# A minibinder meets a phosphohistidine phosphatase

Let's begin with the surface the binder covers on our target, a phosphohistidine phosphatase from Bacteroidota. It is made largely of loops and the helices beside them, and it mixes arginines, lysines and histidines with prolines, a tyrosine and a tryptophan.

Here is the target: MGKTLILIRHGKSDWSNNGEKDFDRPLNNRGNMDAPRMGGKLHDMGIMPDLIVSSPSLRTTLTAEYICEQIHYPFEKVDFQEDIYEASVRTLLKVVNELDEKNQTVIIVGHNPGFSYLAEYLSGTVVGNIPTCGIVELTFDLDTWSMVSQNTAKLKNFIYPKMFFGGGGEQVEQE

And here is our starting minibinder: MSDDEKIKEIIERLRERLPPVMARNLSQSDNEEELLENAEDIFDDVAGDKDLKKLIKILKRKRQ

Co-folded model of the target and the binder:
């Protein structure tokens, strides 16, 4: 039938230690909270991907791990692709175009600005900066990933932590 | 120079340098709390940018 592409930007990372390489930056406390919460949202939506692809950076890997735990996808089956790290839209499109055609629903975990640009390129709509742990669901009336291109997607869903959790402050105010 | 004037100057420099999708996000922030959130989200993938770091520092100080 059609294809579904779900883009997930990594959770908020820790940038307090300037001695670490960017590739190796872990999630901060907010990222460690947001990633499992957003994974829970995917689970509640009934999202069951055939494949999860991820940038191999630590922050994307940790995000992917939380997502896998929440949606019951085996973490060892995640396909790590170095090309996603700091990728341009052109490189990201190539990754999408080269996905195995047997996969119908694919999650990709990665970075901005590439993911924001890709979402806008594929859907032809304004998406803006995808927040950390933000999730964009794109659907296609295409049988093949190789034909994914400009304006071939519908933007089905765009969710992010603040929509549900209010930066953590919402729970305090409900008393 | 006031913090408000510093913020405006920093945003103008960022608009000229950042990818347009990120620059629009900063320019379209409705208030300082939203601007801080957007700046922090952008900084996460452009860590080391001195203008973003300064913007975040000023905004956090003003919130106190």
């Amino acid at each position: 039938m059609g294809k579904t592409l779900i883009l997930i930007r990594h959770g908020k990372s820790d940038w307090s230690n300037n001695g670490e390489k960017d590739f190796d930056r872990p999630l901060n406390n907010r990222g460690n909270m947001d990633a499992p919460r957003m994974g829970g949202k995917l689970h509640d939506m009934g999202i069951m991907p055939d494949l999860i692809v991820s940038s191999p950076s630590l922050r994307t890997t940790l995000t992917a791990e939380y997502i896998c735990e929440q949606i019951h996808y085996p973490f060892e089956k995640v396909d790590f692709q170095e090309d996603i790290y700091e990728a341009s839209v052109r490189t990201l499109l190539k990754v999408v175009n080269e996905l195995d055609e047997k996969n119908q629903t694919v999650i990709i975990v990665g970075h901005n600005p590439g993911f924001s640009y890709l979402a806008e390129y594929l859907s032809g709509t304004v998406v803006g900066n995808i927040p950390t742990c933000g999730i964009v669901e794109l659907t296609f009336d295409l049988d093949t990933w190789s034909m994914v291109s400009q304006n071939t997607a519908k933007l089905k869903n765009f969710i992010y932590p603040k929509m549900f959790f209010g930066g953590g402050g919402e729970q305090v105010e409900q008393e | 120079m006031s913090d408000d004037e510093k913020i405006k100057e920093i945003i103008e420099r960022l608009r000229e340098r950042l990818p347009p999708v990120m620059a629009r996000n900063l320019s379209q922030s409705d208030n300082e709390e939203e601007l801080l959130e957007n700046a922090e989200d952008i900084f996460d993938d452009v860590a080391g940018d001195k203008d973003l770091k300064k913007l975040i520092k000023i905004l956090k100080r003003k919130r106190q």

Every structure, and every shift in binding, comes from computation, with no experiment to confirm it. Each round is compared with the parent, the best design so far, and its replacements carry forward only if it outperforms that parent.

## The acidic third helix and its neighbours

Round one puts tryptophan in place of the binder's Glu37 and valine in place of Asp45. The variant underperforms in silico. Two acids on helix 3 become hydrophobic, but neither design can be placed reliably on the target, so contacts cannot tell us why.

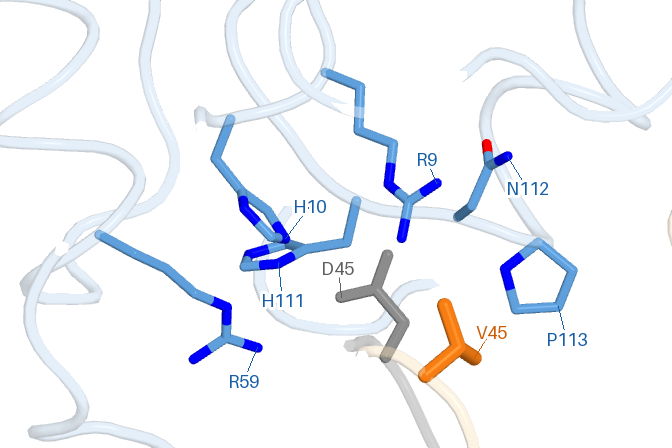
Valine in place of Asp45 near target Arg9, His10 and Arg59, with the old side chain gray, the new one orange and target residues blue. Each close-up shows one of several predicted models, with close polar atoms joined by dashes; the description keeps to bonds found in a majority of the models.

Round two tries glutamine in place of both Asn25, on helix 2, and Asp44, on helix 3. Predicted affinity stays about level, and it remains unclear how the binder sits.

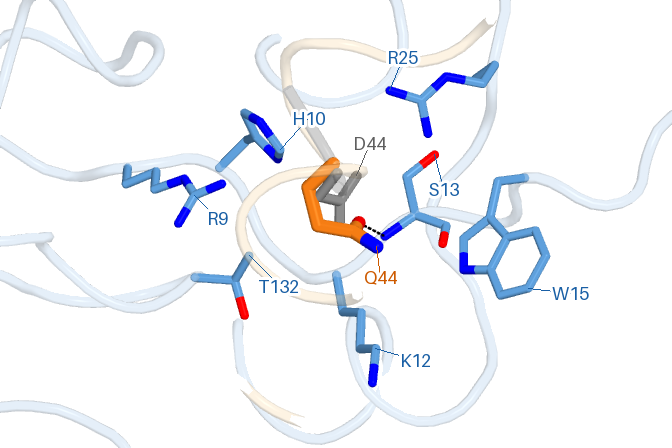
Glutamine in place of Asp44, with target Lys12, Ser13 and Trp15.

In round three, with isoleucine in place of Ala47, the modelled interaction gets stronger. We now have a credible complex, in which Ile47, in the loop after helix 3, rests against the target's Trp15 and Arg25. The larger hydrophobic side chain plausibly provides an anchor that a methyl group cannot. This becomes the parent.

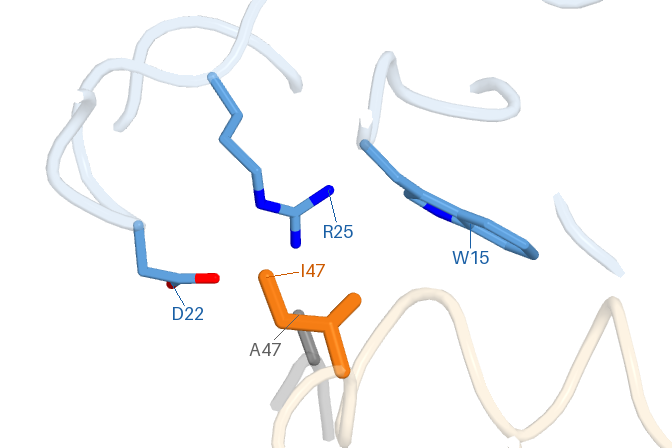
Isoleucine in place of Ala47, with target Trp15 and Arg25.

## The target's positive charges

Round four puts aspartate in place of Glu37, and predicted affinity hardly moves. Either acid lies against the target's Lys162 and forms a salt bridge with it, so the shorter reach seems sufficient.

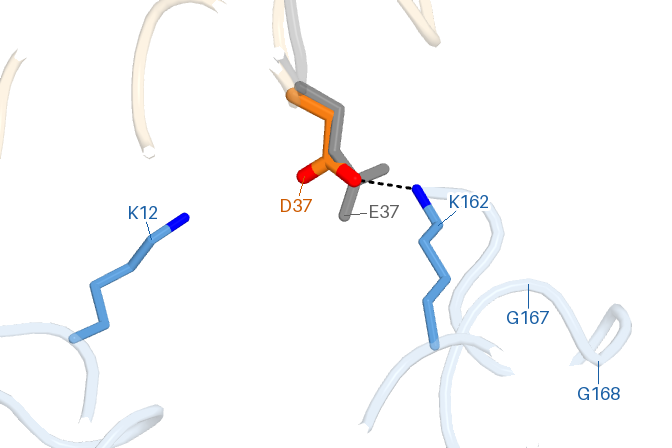
Aspartate in place of Glu37, with target Lys12 and Lys162.

Round five brings tyrosine in place of Asp45. Predicted affinity falls steeply. In the parent, this aspartate forms salt bridges with the target's Arg9 and Arg59, and hydrogen bonds with its His10 and the backbone of Asn112. With tyrosine, the binder has no dependable placement. A bulky, neutral ring probably suits this basic pocket poorly.

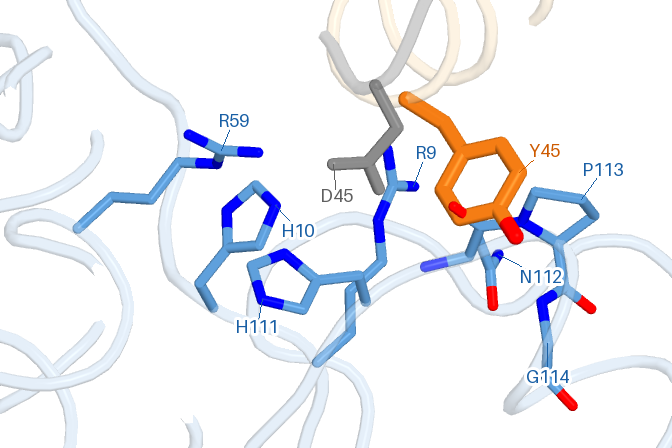
Tyrosine in place of Asp45, laid onto the parent's pose, with target Arg9, His10 and Arg59.

Round six combines aspartate in place of Glu37 with glutamate in place of Asp45, and performs much like the parent in silico. Asp37 holds on to the target's Lys162. Glu45 keeps both arginine bridges and the His10 bond, and lies along target Arg9, but lacks the bond to the Asn112 backbone. Elsewhere, the binder's Pro20 loses contact with target Tyr117. The pocket appears to accept either acid.

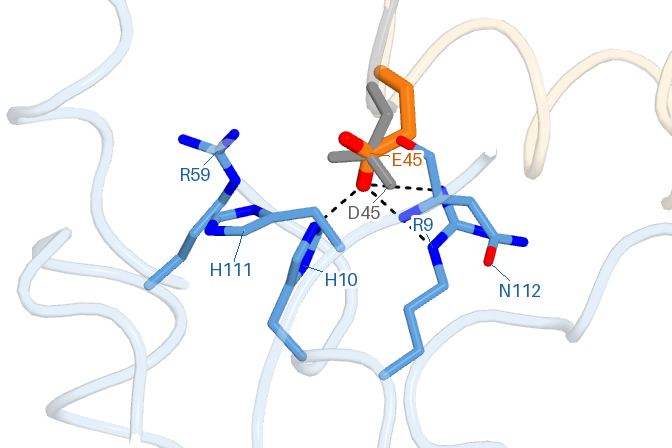
Glutamate in place of Asp45, with target Arg9, Arg59 and Asn112.

Round seven pairs serine in place of Asn25 with glutamate in place of Asp45. Predicted affinity rises, and both replacements are kept. Serine only grazes the target's Asn129, where asparagine sat snugly. Glu45 engages target Arg9, His10 and Asn112, here without the Arg59 bridge. Target Tyr117 again loses the binder's Pro20, but gains a hydrogen bond to the backbone of binder Val21. Perhaps the smaller serine lets helix 2 settle differently, though we never see it alone.

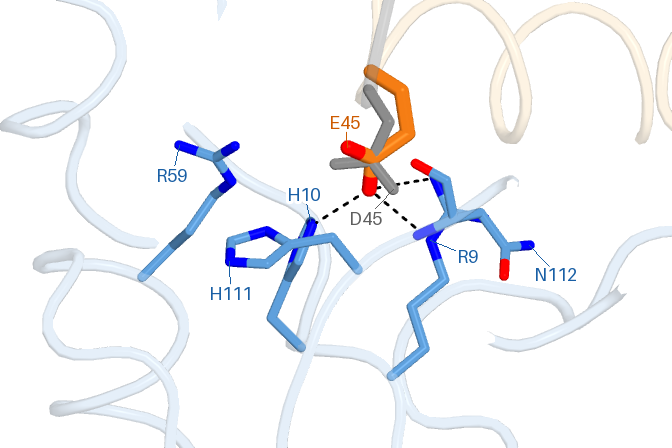
Glutamate in place of Asp45, with target Arg9, His10 and Asn112.

## Around the target's tryptophan and basic pocket

Round eight puts alanine in place of Ile47 and glutamate in place of Lys57. The modelled interaction gets much weaker. Alanine still meets the target's Trp15 but no longer reaches Arg25, and the binder's Glu40 and Asp44 lose their contacts with that tryptophan. Position 57, on helix 4, has no lasting contact either way. That points to the lost isoleucine, although the charge reversal may contribute.

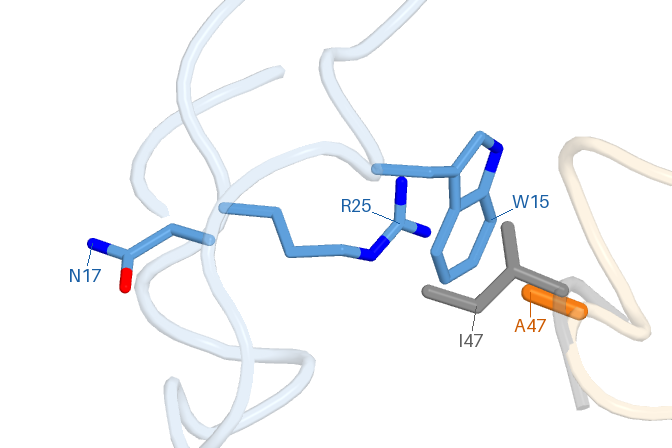
Alanine in place of Ile47, with target Trp15, Asn17 and Arg25.

Round nine, with valine in place of Glu40 and leucine in place of Glu45, underperforms badly in silico. The parent's Glu40 pairs with target Lys12 and leans on Trp15, while its Glu45 pairs with target Arg9. Hydrocarbon side chains can form neither salt bridge, which may be why no convincing complex emerges.

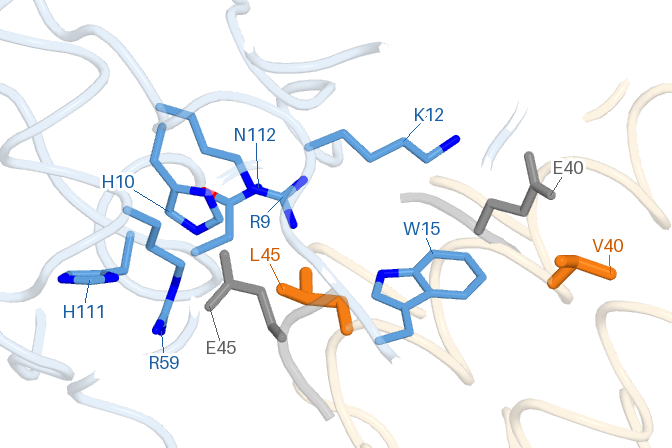
Leucine in place of Glu45 and valine in place of Glu40, laid onto the parent's pose, with target Arg9, Lys12 and Trp15.

In round ten we have valine in place of Ile42 and glutamine in place of Glu45. Predicted affinity falls sharply, and the binder's position becomes uncertain. Ile42, on helix 3, only brushes the target's Asn129 in the parent. Glutamine has roughly glutamate's shape without its charge, so the missing bridge to target Arg9 is our likelier suspect.

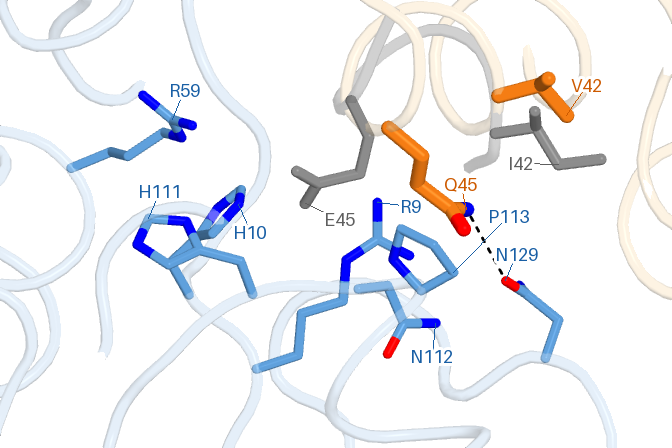
Glutamine in place of Glu45 and valine in place of Ile42, with target Arg9, His10 and Asn129.

Round eleven takes valine in place of Ile42 with methionine in place of Val46. It outperforms the parent in silico, and both carry forward. Val42 still just brushes target Asn129, and loop position 46 has no persistent partner before or after, so the contacts leave the gain unexplained. Since valine is tolerated here, glutamine looks more responsible for round ten.

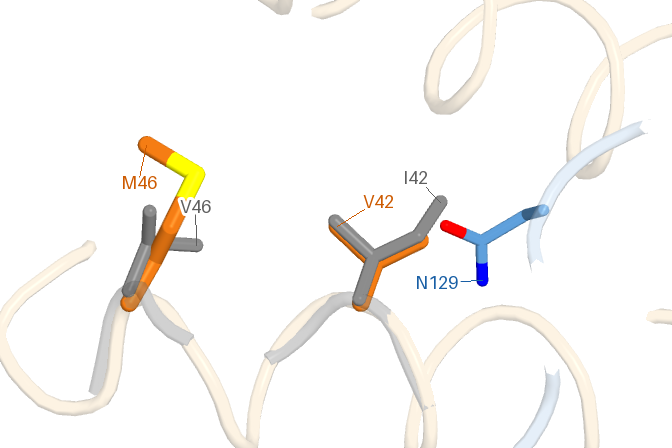
Valine in place of Ile42 and methionine in place of Val46, with target Asn129.

## Along helices three and four

Round twelve puts valine in place of Glu33 and serine in place of Glu45. The modelled interaction is far weaker. Position 33, on helix 3, makes no steady contact in either form. Serine hydrogen bonds to the target's Arg9 and Asn112 backbone, but gives up this parent's bridges to Arg9 and Arg59 and its bond to His10. The binder's Asp44 gains a bridge to target Arg25 while leaving Lys12, and binder Val21 and Asp41 lose hydrogen bonds to target Tyr117 and the Thr132 backbone, respectively. Hydrogen bonding at 45 apparently cannot stand in for charge.

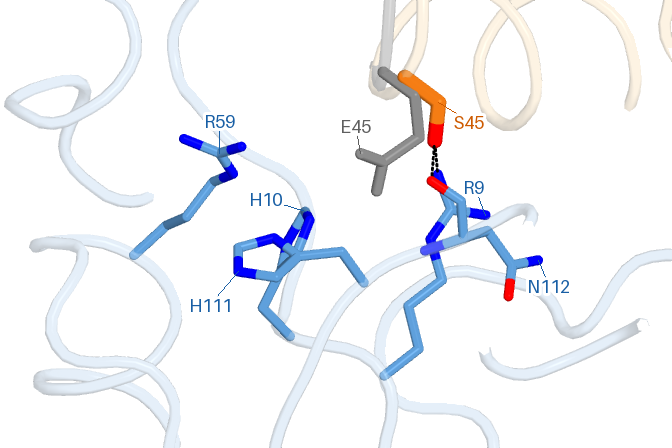
Serine in place of Glu45, with target Arg9, Arg59 and Asn112.

With leucine in place of both Glu33 and Glu37, round thirteen sees predicted affinity fall a long way. Leu33 picks up a contact with the target's Glu170, but Leu37 only skims target Lys12, Gly169 and Val172. Losing the salt bridge to Lys162, which both acids could make, is a plausible cause.

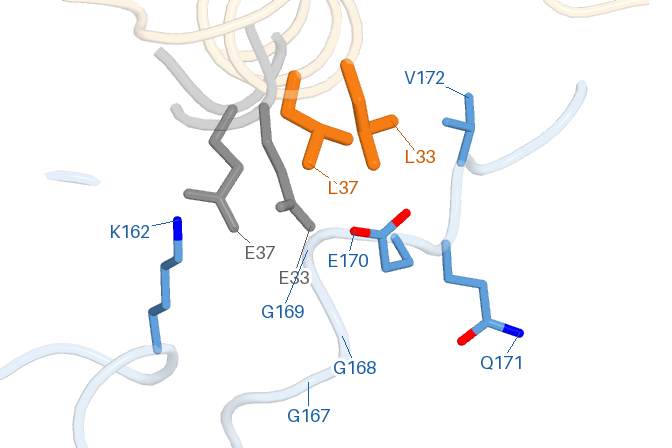
Leucine in place of Glu37 and Glu33, with target Lys162, Glu170 and Val172.

Round fourteen has tryptophan in place of Glu45 and asparagine in place of Arg63. It underperforms by a wide margin in silico, with no trustworthy arrangement of the two chains. The parent's Arg63, on helix 4, has no regular target partner, so we suspect the large, uncharged ring at the basic pocket.

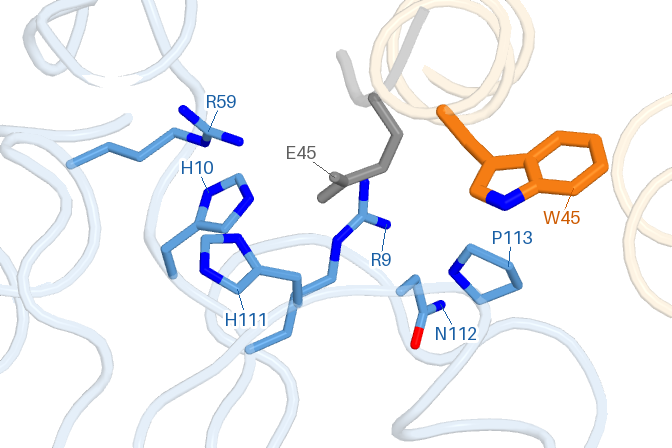
Tryptophan in place of Glu45, with target Arg9, His10 and Arg59.

Round fifteen introduces tryptophan in place of Asp41 and leucine in place of Arg63, and the modelled interaction weakens greatly. The parent's Asp41, on helix 3, sits against target Pro131, hydrogen bonds to Thr132 and its backbone, and reaches Arg9 through its own backbone. The variant cannot be positioned with confidence. Tryptophan may disrupt that close polar fit, though the replacements are not tested separately.

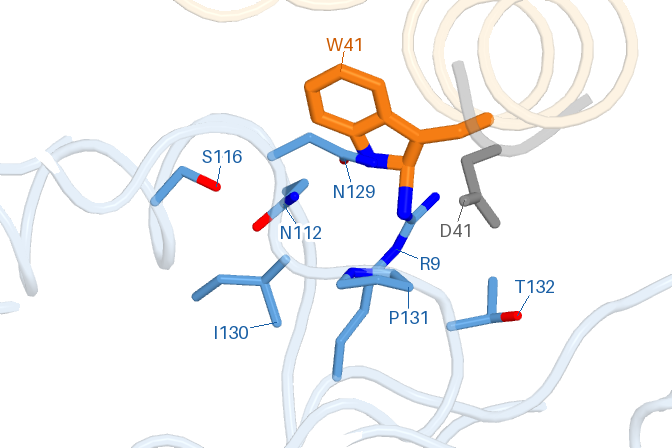
Tryptophan in place of Asp41, with target Arg9, Pro131 and Thr132.

Round sixteen puts arginine in place of both Lys53 and Lys60, on helix 4. Predicted affinity rises, and both are kept. Neither lysine contacts the target consistently, whereas both arginines lightly touch its Trp15, and Arg53 also grazes target Asn17. Arginine's flat, charged end can pair well with aromatic rings, but such faint contacts make that explanation tentative.

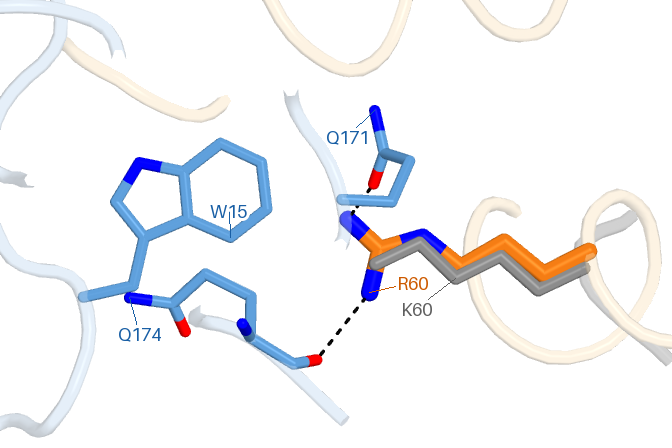
Arginine in place of Lys60, with target Trp15, Gln171 and Gln174.

## The whole interface

That last variant is our best design, and it far outperforms the start in silico. It carries Ser25, Val42, Glu45, Met46, Ile47, Arg53 and Arg60, and its interface is predicted with confidence.

Here is its sequence: MSDDEKIKEIIERLRERLPPVMARSLSQSDNEEELLENAEDVFDEMIGDKDLRKLIKILRRKRQ

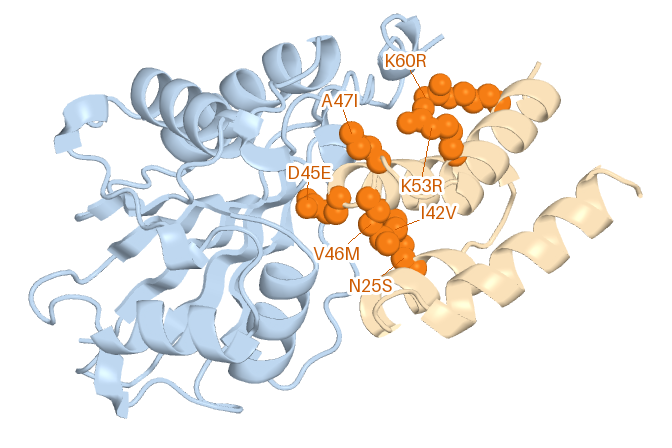
The final complex, with the target pale blue, the binder pale orange and side chains that differ from the start as orange spheres.

So what does this target want? Above all, the predictions favor an acidic helix 3. Binder position 45 takes glutamate or aspartate, facing target Arg9 and His10 with Arg59 nearby, and position 37 takes either acid opposite target Lys162. The binder's Glu40, Asp41 and Asp44 extend that network to target Lys12, Ser13 and Thr132.

They also favor hydrophobic cover for the target's Trp15, supplied by binder Ile47 alongside Phe43 and Ile56, with arginines at 53 and 60 on the fringe. The binder's Pro19, Val21 and Met22 cover the patch around target Pro113 and Tyr117, and binder Arg24 pairs with target Glu120, though no round varies those four.

The changes to avoid, by these predictions, are neutral side chains at 45, whatever their size, and probably alanine at 47 or hydrophobic replacements for the acids at 37, 40 and 41.